Nanobody variants against a predicted metal-binding protein from Gordonibacter

Target sequence, possibly one domain of the protein: MDARRGAFVCELAARTRNRGFTHYGCTPATSLSVNPAVRSLCAENRCQSYGRNWTCPPACGTLDDFSAALASRSVALVVQTVGQLEDEFDVEGMMAAERVHKERFAVLAQDALDGFNTGRQGLGSGIPRPLPLSAGACTLCTTCSCPDAPCRHPDRALVSMEAAGLMVSEACETAGLPYYHGPGAISYTSCILL

Starting nanobody sequence: EVQLLESGGGLVQPGGSLRLSCAASGFTSDKYMLSWVRQAPGKGPEWVSGIWTMKDIIYYARSVKGRFTISRDNSKNTLYLQMNSLRAEDTAVYYCARTDDVPTDLKTDSDYDYRGQGTLVTVSS

Co-folded model of the target and the binder:
């Protein structure tokens, strides 16, 4: 990794704390892989978004697309939000933690894209745009326009790690983060491929 | 001033292919959606496919996914729609449309910032 790309990654990592993340780490992109079993969970339509959301399968892209995207990047910046729950049925706490995570991550993802655009000449040609991979289906619209009209927020809508086929537990492990935070806690994990 | 001019329409048999072109001219930013929208006789507009030019993100309506391919030639500022496996239901006037900054549902004329005059595609045996 050349010095200019290394400086960009270091600056983004420094911003991660400023955006409110207390759990984050970097791992080589080569330590991650696209896993069809992860994508198969999306196909079970547990979240009710399959085929109805531009950020979910089948619209979000193929596993081959994400394998190529992963192969063209050097580093994954993995970020995690941990929420404390009153008990195992604290759905409001789970939803609050998810909302906080997605809001923070959206800002960090924009930081990465803005930094890339500003420094593009310094990063050299052929270096891929940062790819943020969020958590869960996109919730920017009350009802997604998929598939009958184009996405209303093409610059903001983010595919999740899971929809891309990345195993969150693997990403956490290789980035030096706990996947499990004990009873009474929930975590949400996202990453930016650089 | 942005101008959009469609061409390439015509009569084709079911199962056939046709390639539409949309020549774009005028001042161009990087932040807009270019779409193909079609209108069959007696029906409202139906969005077909679009490309978000800033990141080259491509979207297809369910009815055309796998049969149609949208593409863009930046050097000629031209949008294309390759239509394969055409069906009678694809008969319509096809418009090239542009939406700046905030994409819309593309259901009414006010949902487009710019739209061309259209080109007729007739799929008939």

The site centres on a target loop running from P147 to D155. Binder M33, W47, Y59 and L106 gather around target P150, while binder W52 and P103 lie against target P154. Salt bridges join binder K55 to target D155 and binder D105 to target R152. Numbering is sequential along each chain and follows no antibody scheme.

Every structure and binding effect here comes from computational prediction, with nothing measured. Each mutant is compared with the parent, meaning the best design so far.

1. Q: Would the mutant with V to P at position 102 and P to D at position 103 bind less well than the parent? A: No, it is predicted to bind better. In CDR3, V102 has no lasting contact, whereas P102 rests on target R152 and P154. Position 103 moves from target P154 to H153, and binder R62 loses its hydrogen bond to the backbone of target G51. Proline may brace CDR3 against the site, but neither swap can be credited alone. Both carry forward.

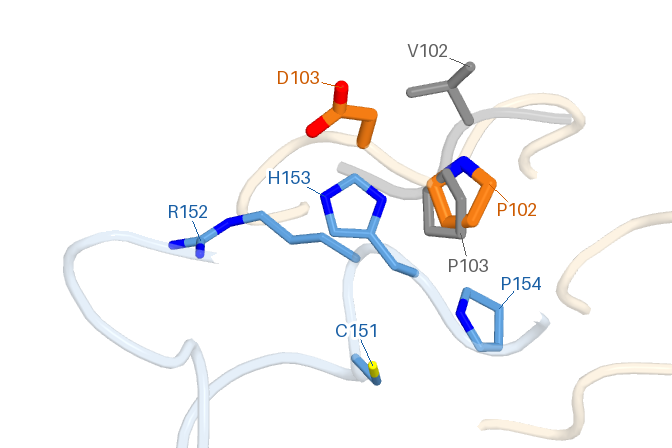
V to P at 102 and P to D at 103, with the old binder laid onto the new pose, old side chains gray, new ones orange, and target C151, R152, H153 and P154 blue. These views use one predicted model apiece and draw its polar contacts as dashes; the text goes by what most predictions agree on, which may be fewer bonds.

2. Q: Is the mutant with K to R at position 55 a stronger binder than the parent? A: Yes, stronger in the prediction. In this parent's CDR2, K55 hydrogen-bonds to the backbone of target D155. R55 bonds to the backbone of target P154 instead and lies against target R129, while binder R62 regains its bond to target G51. Arginine's flat, polar tip may let it pack there despite the like charge. This mutant becomes the parent.

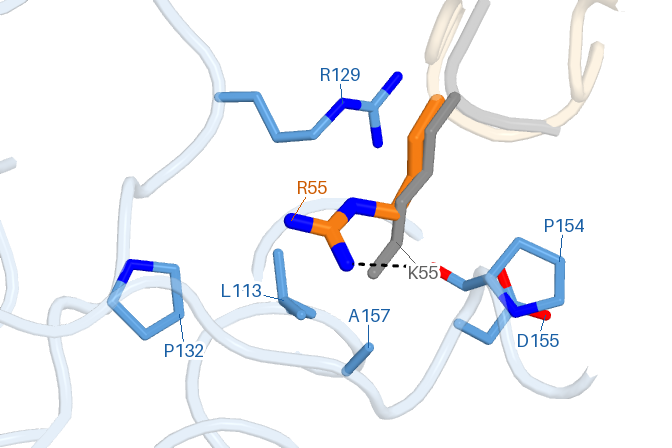
K to R at 55, with target L113, R129, P132, P154, D155 and A157.

3. Q: R to L at position 55: good idea or bad idea for binding? A: Bad idea; predicted binding drops sharply. Leucine's side chain cannot replace arginine's hydrogen bond to target P154, and it may be a poor neighbour for the charged target R129. The mutant cannot be placed reliably on the target, so this explanation is tentative. R55 stays.

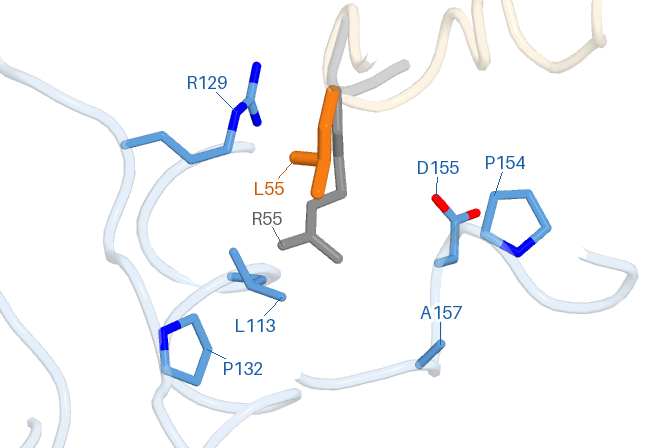
R to L at 55, with the mutant laid onto the parent's pose near target R129, P154 and D155.

4. Q: What's the verdict on P to E at position 102? A: Unfavourable, with weaker predicted binding. P102 sits against target R152 and P154, while E102 finds no consistent partner, even with a positive charge on that stretch of the target. The compact ring seems to suit this spot better than a flexible acid. The parent keeps P102.

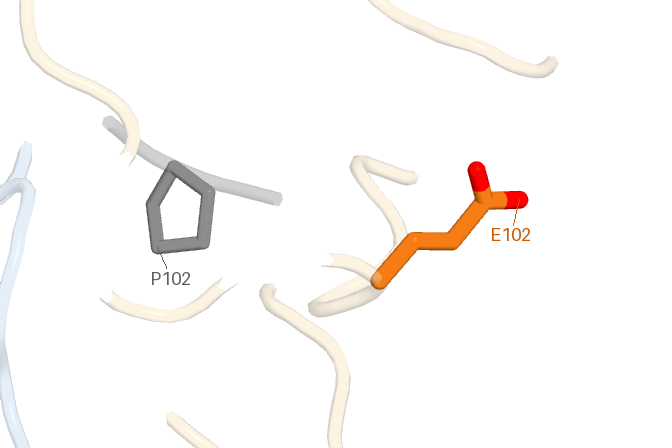
P to E at 102, with the old binder laid onto the new pose and no target residue close enough to draw.

5. Q: How is binding affected by I to V at position 57 and D to I at position 105? A: Negatively, and by a large predicted margin. Position 57 in CDR2 only grazes target P154 either way. Position 105 in CDR3 trades its salt bridge with target R152 for packing against target P150. Binder Y59 shifts from target P150 to P154, and binder P102 picks up target P150 and C151. The lost charge pair or this rearrangement could be responsible, but the swaps are not separated. Neither is kept.

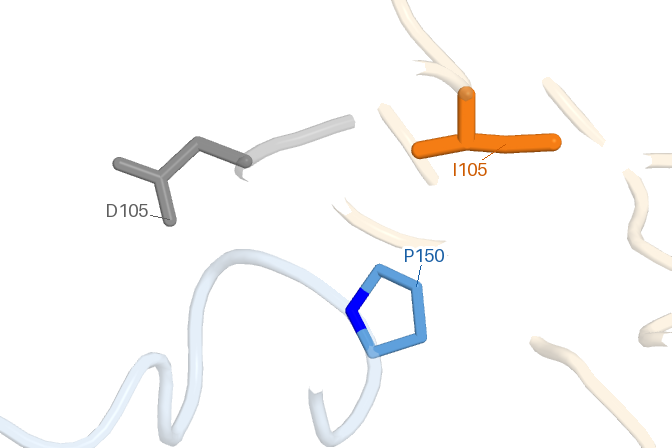
D to I at 105 beside target P150, with the old binder laid onto the new pose.

6. Q: Would the mutant with D to L at position 109 bind less well than the parent? A: No, it is expected to bind better. This CDR3 swap replaces a negative charge with a hydrophobic side chain, but neither residue keeps hold of the target, so the contacts do not explain the gain. The mutant with L109 becomes the parent.

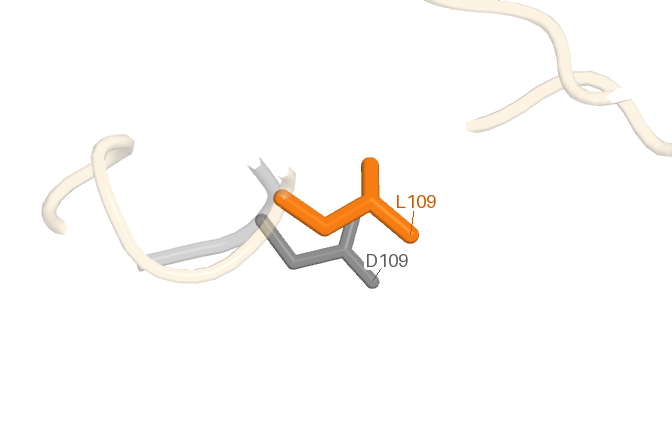
D to L at 109, with no target residue close enough to draw.

7. Q: Is the mutant with M to W at position 33 a stronger binder than the parent? A: No, it is modelled as weaker. M33 in CDR1 touches target P150, and W33 reaches target P154 as well. However, target R152 loses both its packing with binder P102 and the backbone-to-backbone hydrogen bond it makes with binder D103 in the current parent. The bulky ring may gain its contact at CDR3's expense. M33 stays.

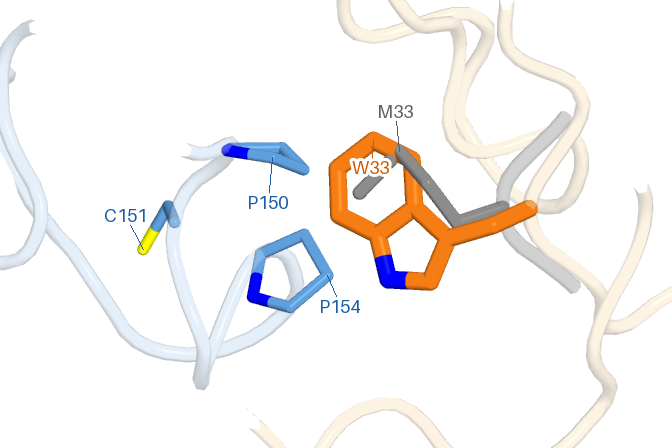
M to W at 33, with target P150, C151 and P154.

8. Q: R to T at position 55: good idea or bad idea for binding? A: Neither, really. Predicted binding holds steady. R55 puts a positive charge near target R129, whereas the small, neutral T55 just brushes target R129 and D155. The salt bridge from binder D105 to target R152 also disappears. Relief from repulsion may offset that loss, and threonine's hydroxyl probably suits the polar surroundings. The parent is unchanged.

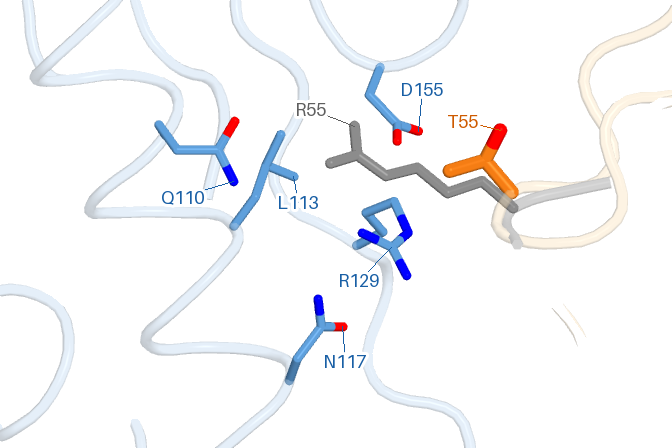
R to T at 55, with target Q110, L113, N117, R129 and D155.

9. Q: What's the verdict on M to G at position 54? A: Neutral. Computed binding is about the same. Both residues at this CDR2 position only skim target R129 and D155. Nearby, binder D56 gains a salt bridge with target R129, and binder R55 bonds to the backbone of target A157. Meanwhile, binder Y59 leaves target P150 and binder D105 loses its bridge to target R152. These changes may roughly cancel, and the swap is not kept.

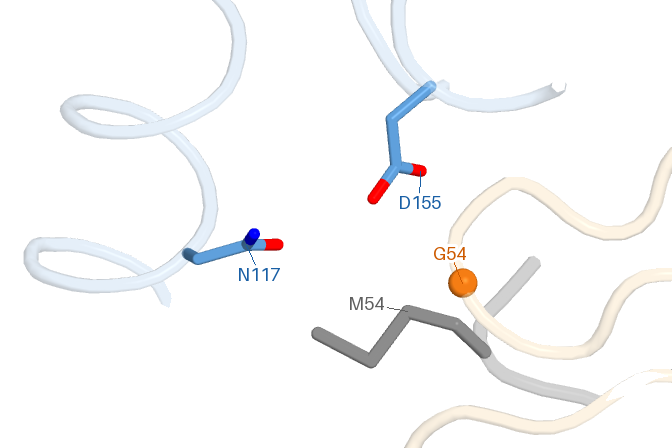
M to G at 54, with target N117 and D155.

10. Q: How is binding affected by R to H at position 55 and D to E at position 103? A: It isn't, really, as far as the prediction goes. H55 lies against target R129 and hydrogen-bonds to it, replacing the like-charge pairing. E103 keeps D103's contact with target H153 but loses the packing and backbone bond with target R152, which also loses its salt bridge to binder D105. A gain in CDR2 could be masking a loss in CDR3. Neither swap carries forward.

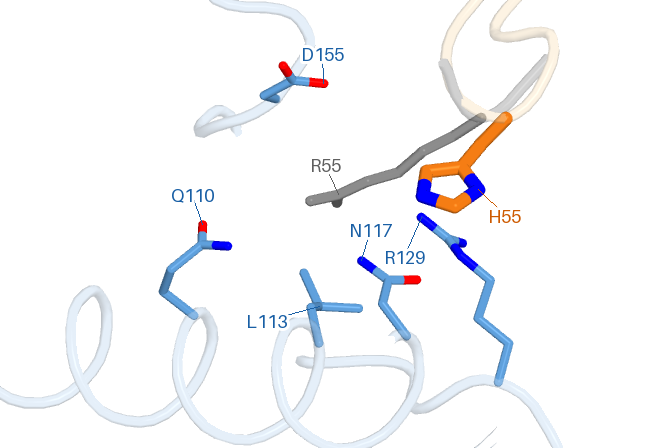
R to H at 55, with target Q110, L113, N117, R129 and D155.

11. Q: Would the mutant with W to V at position 52 and D to R at position 103 bind less well than the parent? A: Yes, far less well, by prediction. In CDR2, V52 still meets target P154 but lacks tryptophan's packing and hydrogen bond with target D155. R103 retains target H153 and lets go of target R152. New links from binder M54 and D56 to target R129 do not make up the difference. Losing the ring and adding a positive charge near target R152 are both plausible causes. The parent stands.

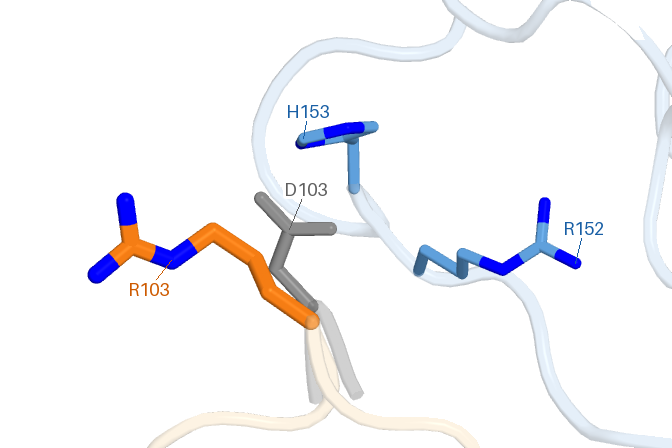
D to R at 103, with target R152 and H153.

12. Q: Is the mutant with W to Y at position 52 a stronger binder than the parent? A: No, it is predicted to be about equivalent. Y52 covers target P154 and D155 as W52 does, without the hydrogen bond to D155. Neighbouring CDR2 residues gain polar links to target R129 and A157, while binder Y59 loses target P150 and binder D105 loses its salt bridge. Aromatic packing may matter more here than that particular hydrogen bond. W52 remains.

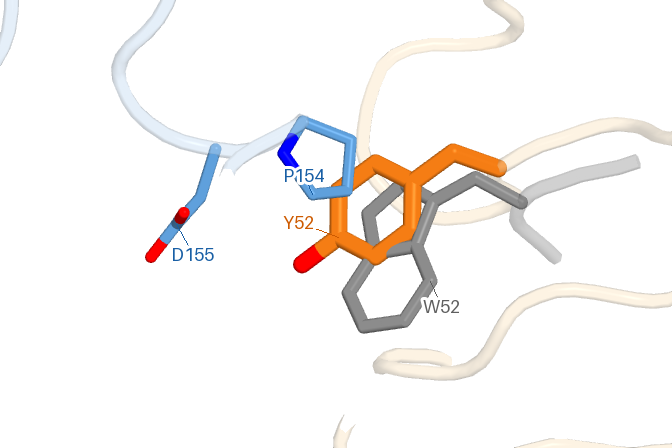
W to Y at 52, with target P154 and D155.

13. Q: M to F at position 54: good idea or bad idea for binding? A: Neither, really. Modelled binding holds steady. Binder M54 makes only glancing contact with target R129 and D155, and F54 adds an equally light touch on target N117. With glycine also tolerated, this side chain appears to contribute little, whatever its size. The parent keeps M54.

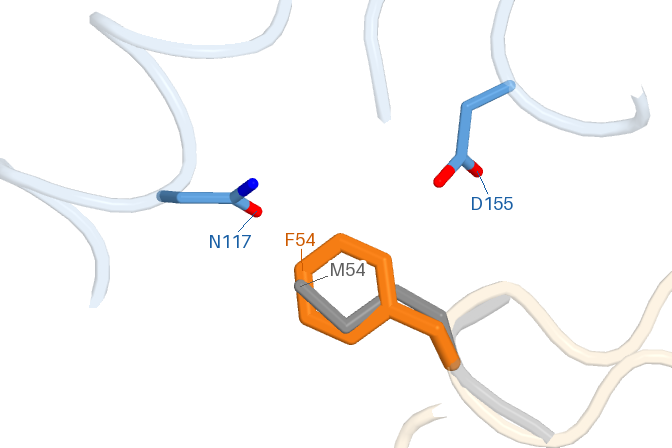
M to F at 54, with target N117 and D155.

14. Q: What's the verdict on R to S at position 55 with P to E at position 102? A: Unfavourable, with much weaker predicted binding. S55 rests against target R129 without arginine's like charge. E102 touches target R152 and H153 this time, but misses proline's contact with target P154. The glutamate swap is harmful alone in mutant 4, so it probably contributes, while serine's share is unknown. Both swaps are dropped.

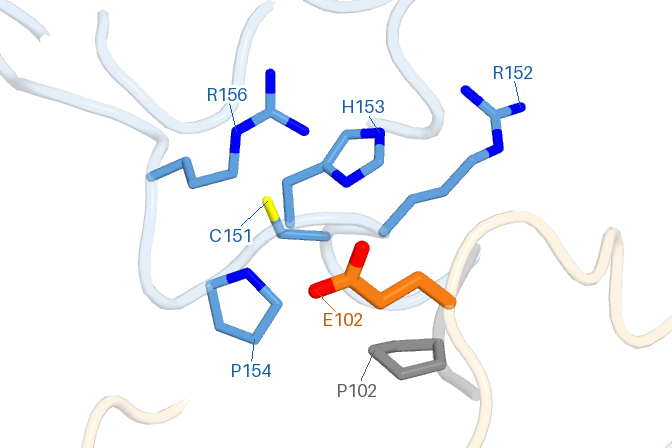
P to E at 102, with target C151, R152, H153, P154 and R156.

15. Q: How is binding affected by M to F at position 33? A: Negatively, according to the prediction. F33 keeps methionine's contact with target P150, and CDR2 gains polar links to target R129 and A157. Yet target R152 loses its packing with binder P102 and its backbone bond with binder D103. Tryptophan causes the same losses, suggesting that an aromatic ring here unsettles CDR3. M33 is retained.

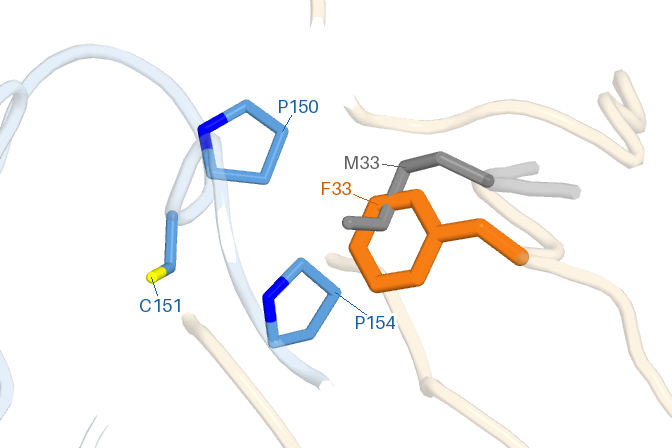
M to F at 33, with target P150, C151 and P154.

16. Q: Would the mutant with R to V at position 55 bind less well than the parent? A: Yes, it is expected to bind far less well. V55 removes the like charge and sits against target R129, so the contacts alone do not explain the drop. The tolerated threonine has nearly the same shape, with a hydroxyl replacing one methyl. Together with the leucine result, this suggests that purely hydrocarbon side chains suit this charged patch poorly. R55 stays.

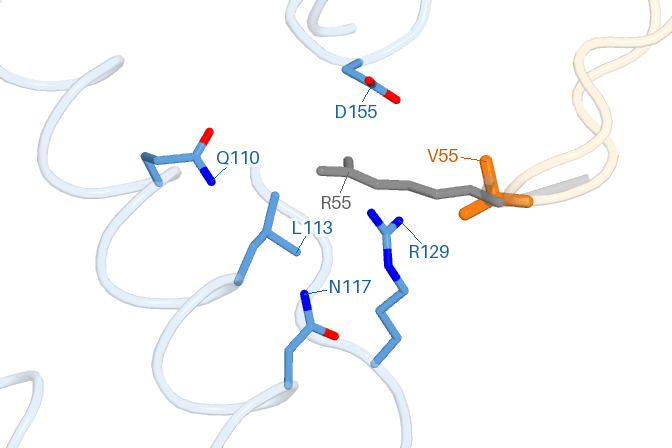
R to V at 55, with target Q110, L113, N117, R129 and D155.

17. Q: Is the mutant with S to W at position 35 a stronger binder than the parent? A: No, it is computed to be far weaker. S35 in CDR1 lies at the edge of contact with target P150. The mutant has no dependable modelled position on the target, so its contacts are unknown. Tryptophan may crowd the space that target P150 needs. The swap is not kept.

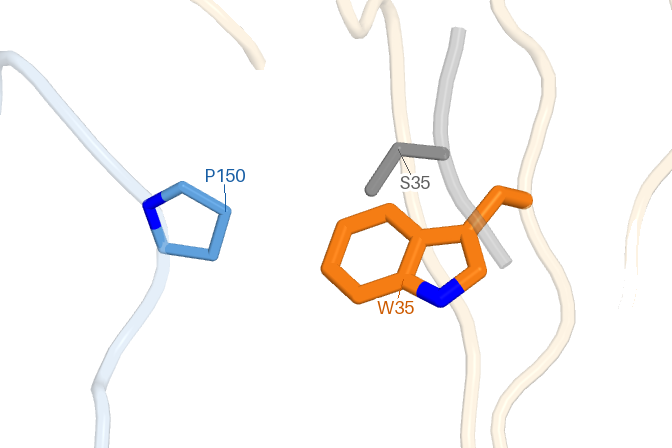
S to W at 35 beside target P150, with the mutant laid onto the parent's pose.

The best design overall is mutant 6, which carries K to R at position 55, V to P at position 102, P to D at position 103 and D to L at position 109. Its interface is confidently modelled, and its predicted binding is far better than that of the starting nanobody.

Final sequence: EVQLLESGGGLVQPGGSLRLSCAASGFTSDKYMLSWVRQAPGKGPEWVSGIWTMRDIIYYARSVKGRFTISRDNSKNTLYLQMNSLRAEDTAVYYCARTDDPDTDLKTLSDYDYRGQGTLVTVSS

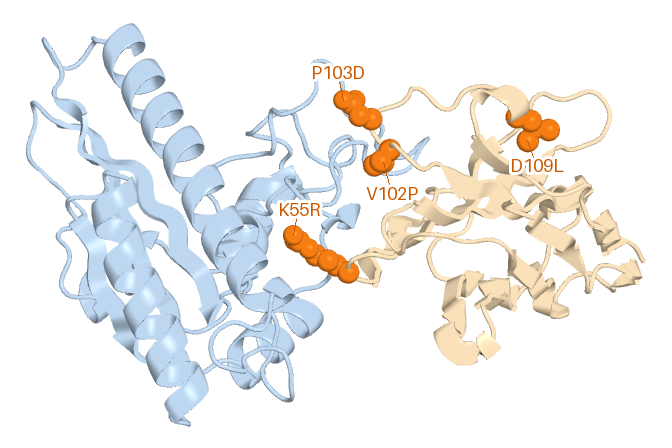
The whole final complex, with the target pale blue, the binder pale orange and the side chains that differ from the start as orange spheres.

Against this target, the predictions favour a close fit around the loop's prolines, with polar contacts alongside. Binder M33, W47, Y59 and L106 surround target P150. Binder W47 and Y59 also meet target W54, and binder R62 reaches target G51 and P147, though these three binder positions go untested. At binder position 52, an aromatic side chain, W or Y, covers target P154 and D155. Target R152 is best served by binder P102, D103 and D105, although several mutants lose the D105 salt bridge with no net predicted cost.

Elsewhere on the binder, the predictions favour R over K at position 55, and tolerate T there, or H when paired with E103. They prefer L to D at position 109 for no evident reason, and accept M, G or F at position 54. They argue against L or V at 55, aromatic rings at 33, tryptophan at 35 and glutamate at 102, and against the pairings of V57 with I105 and V52 with R103.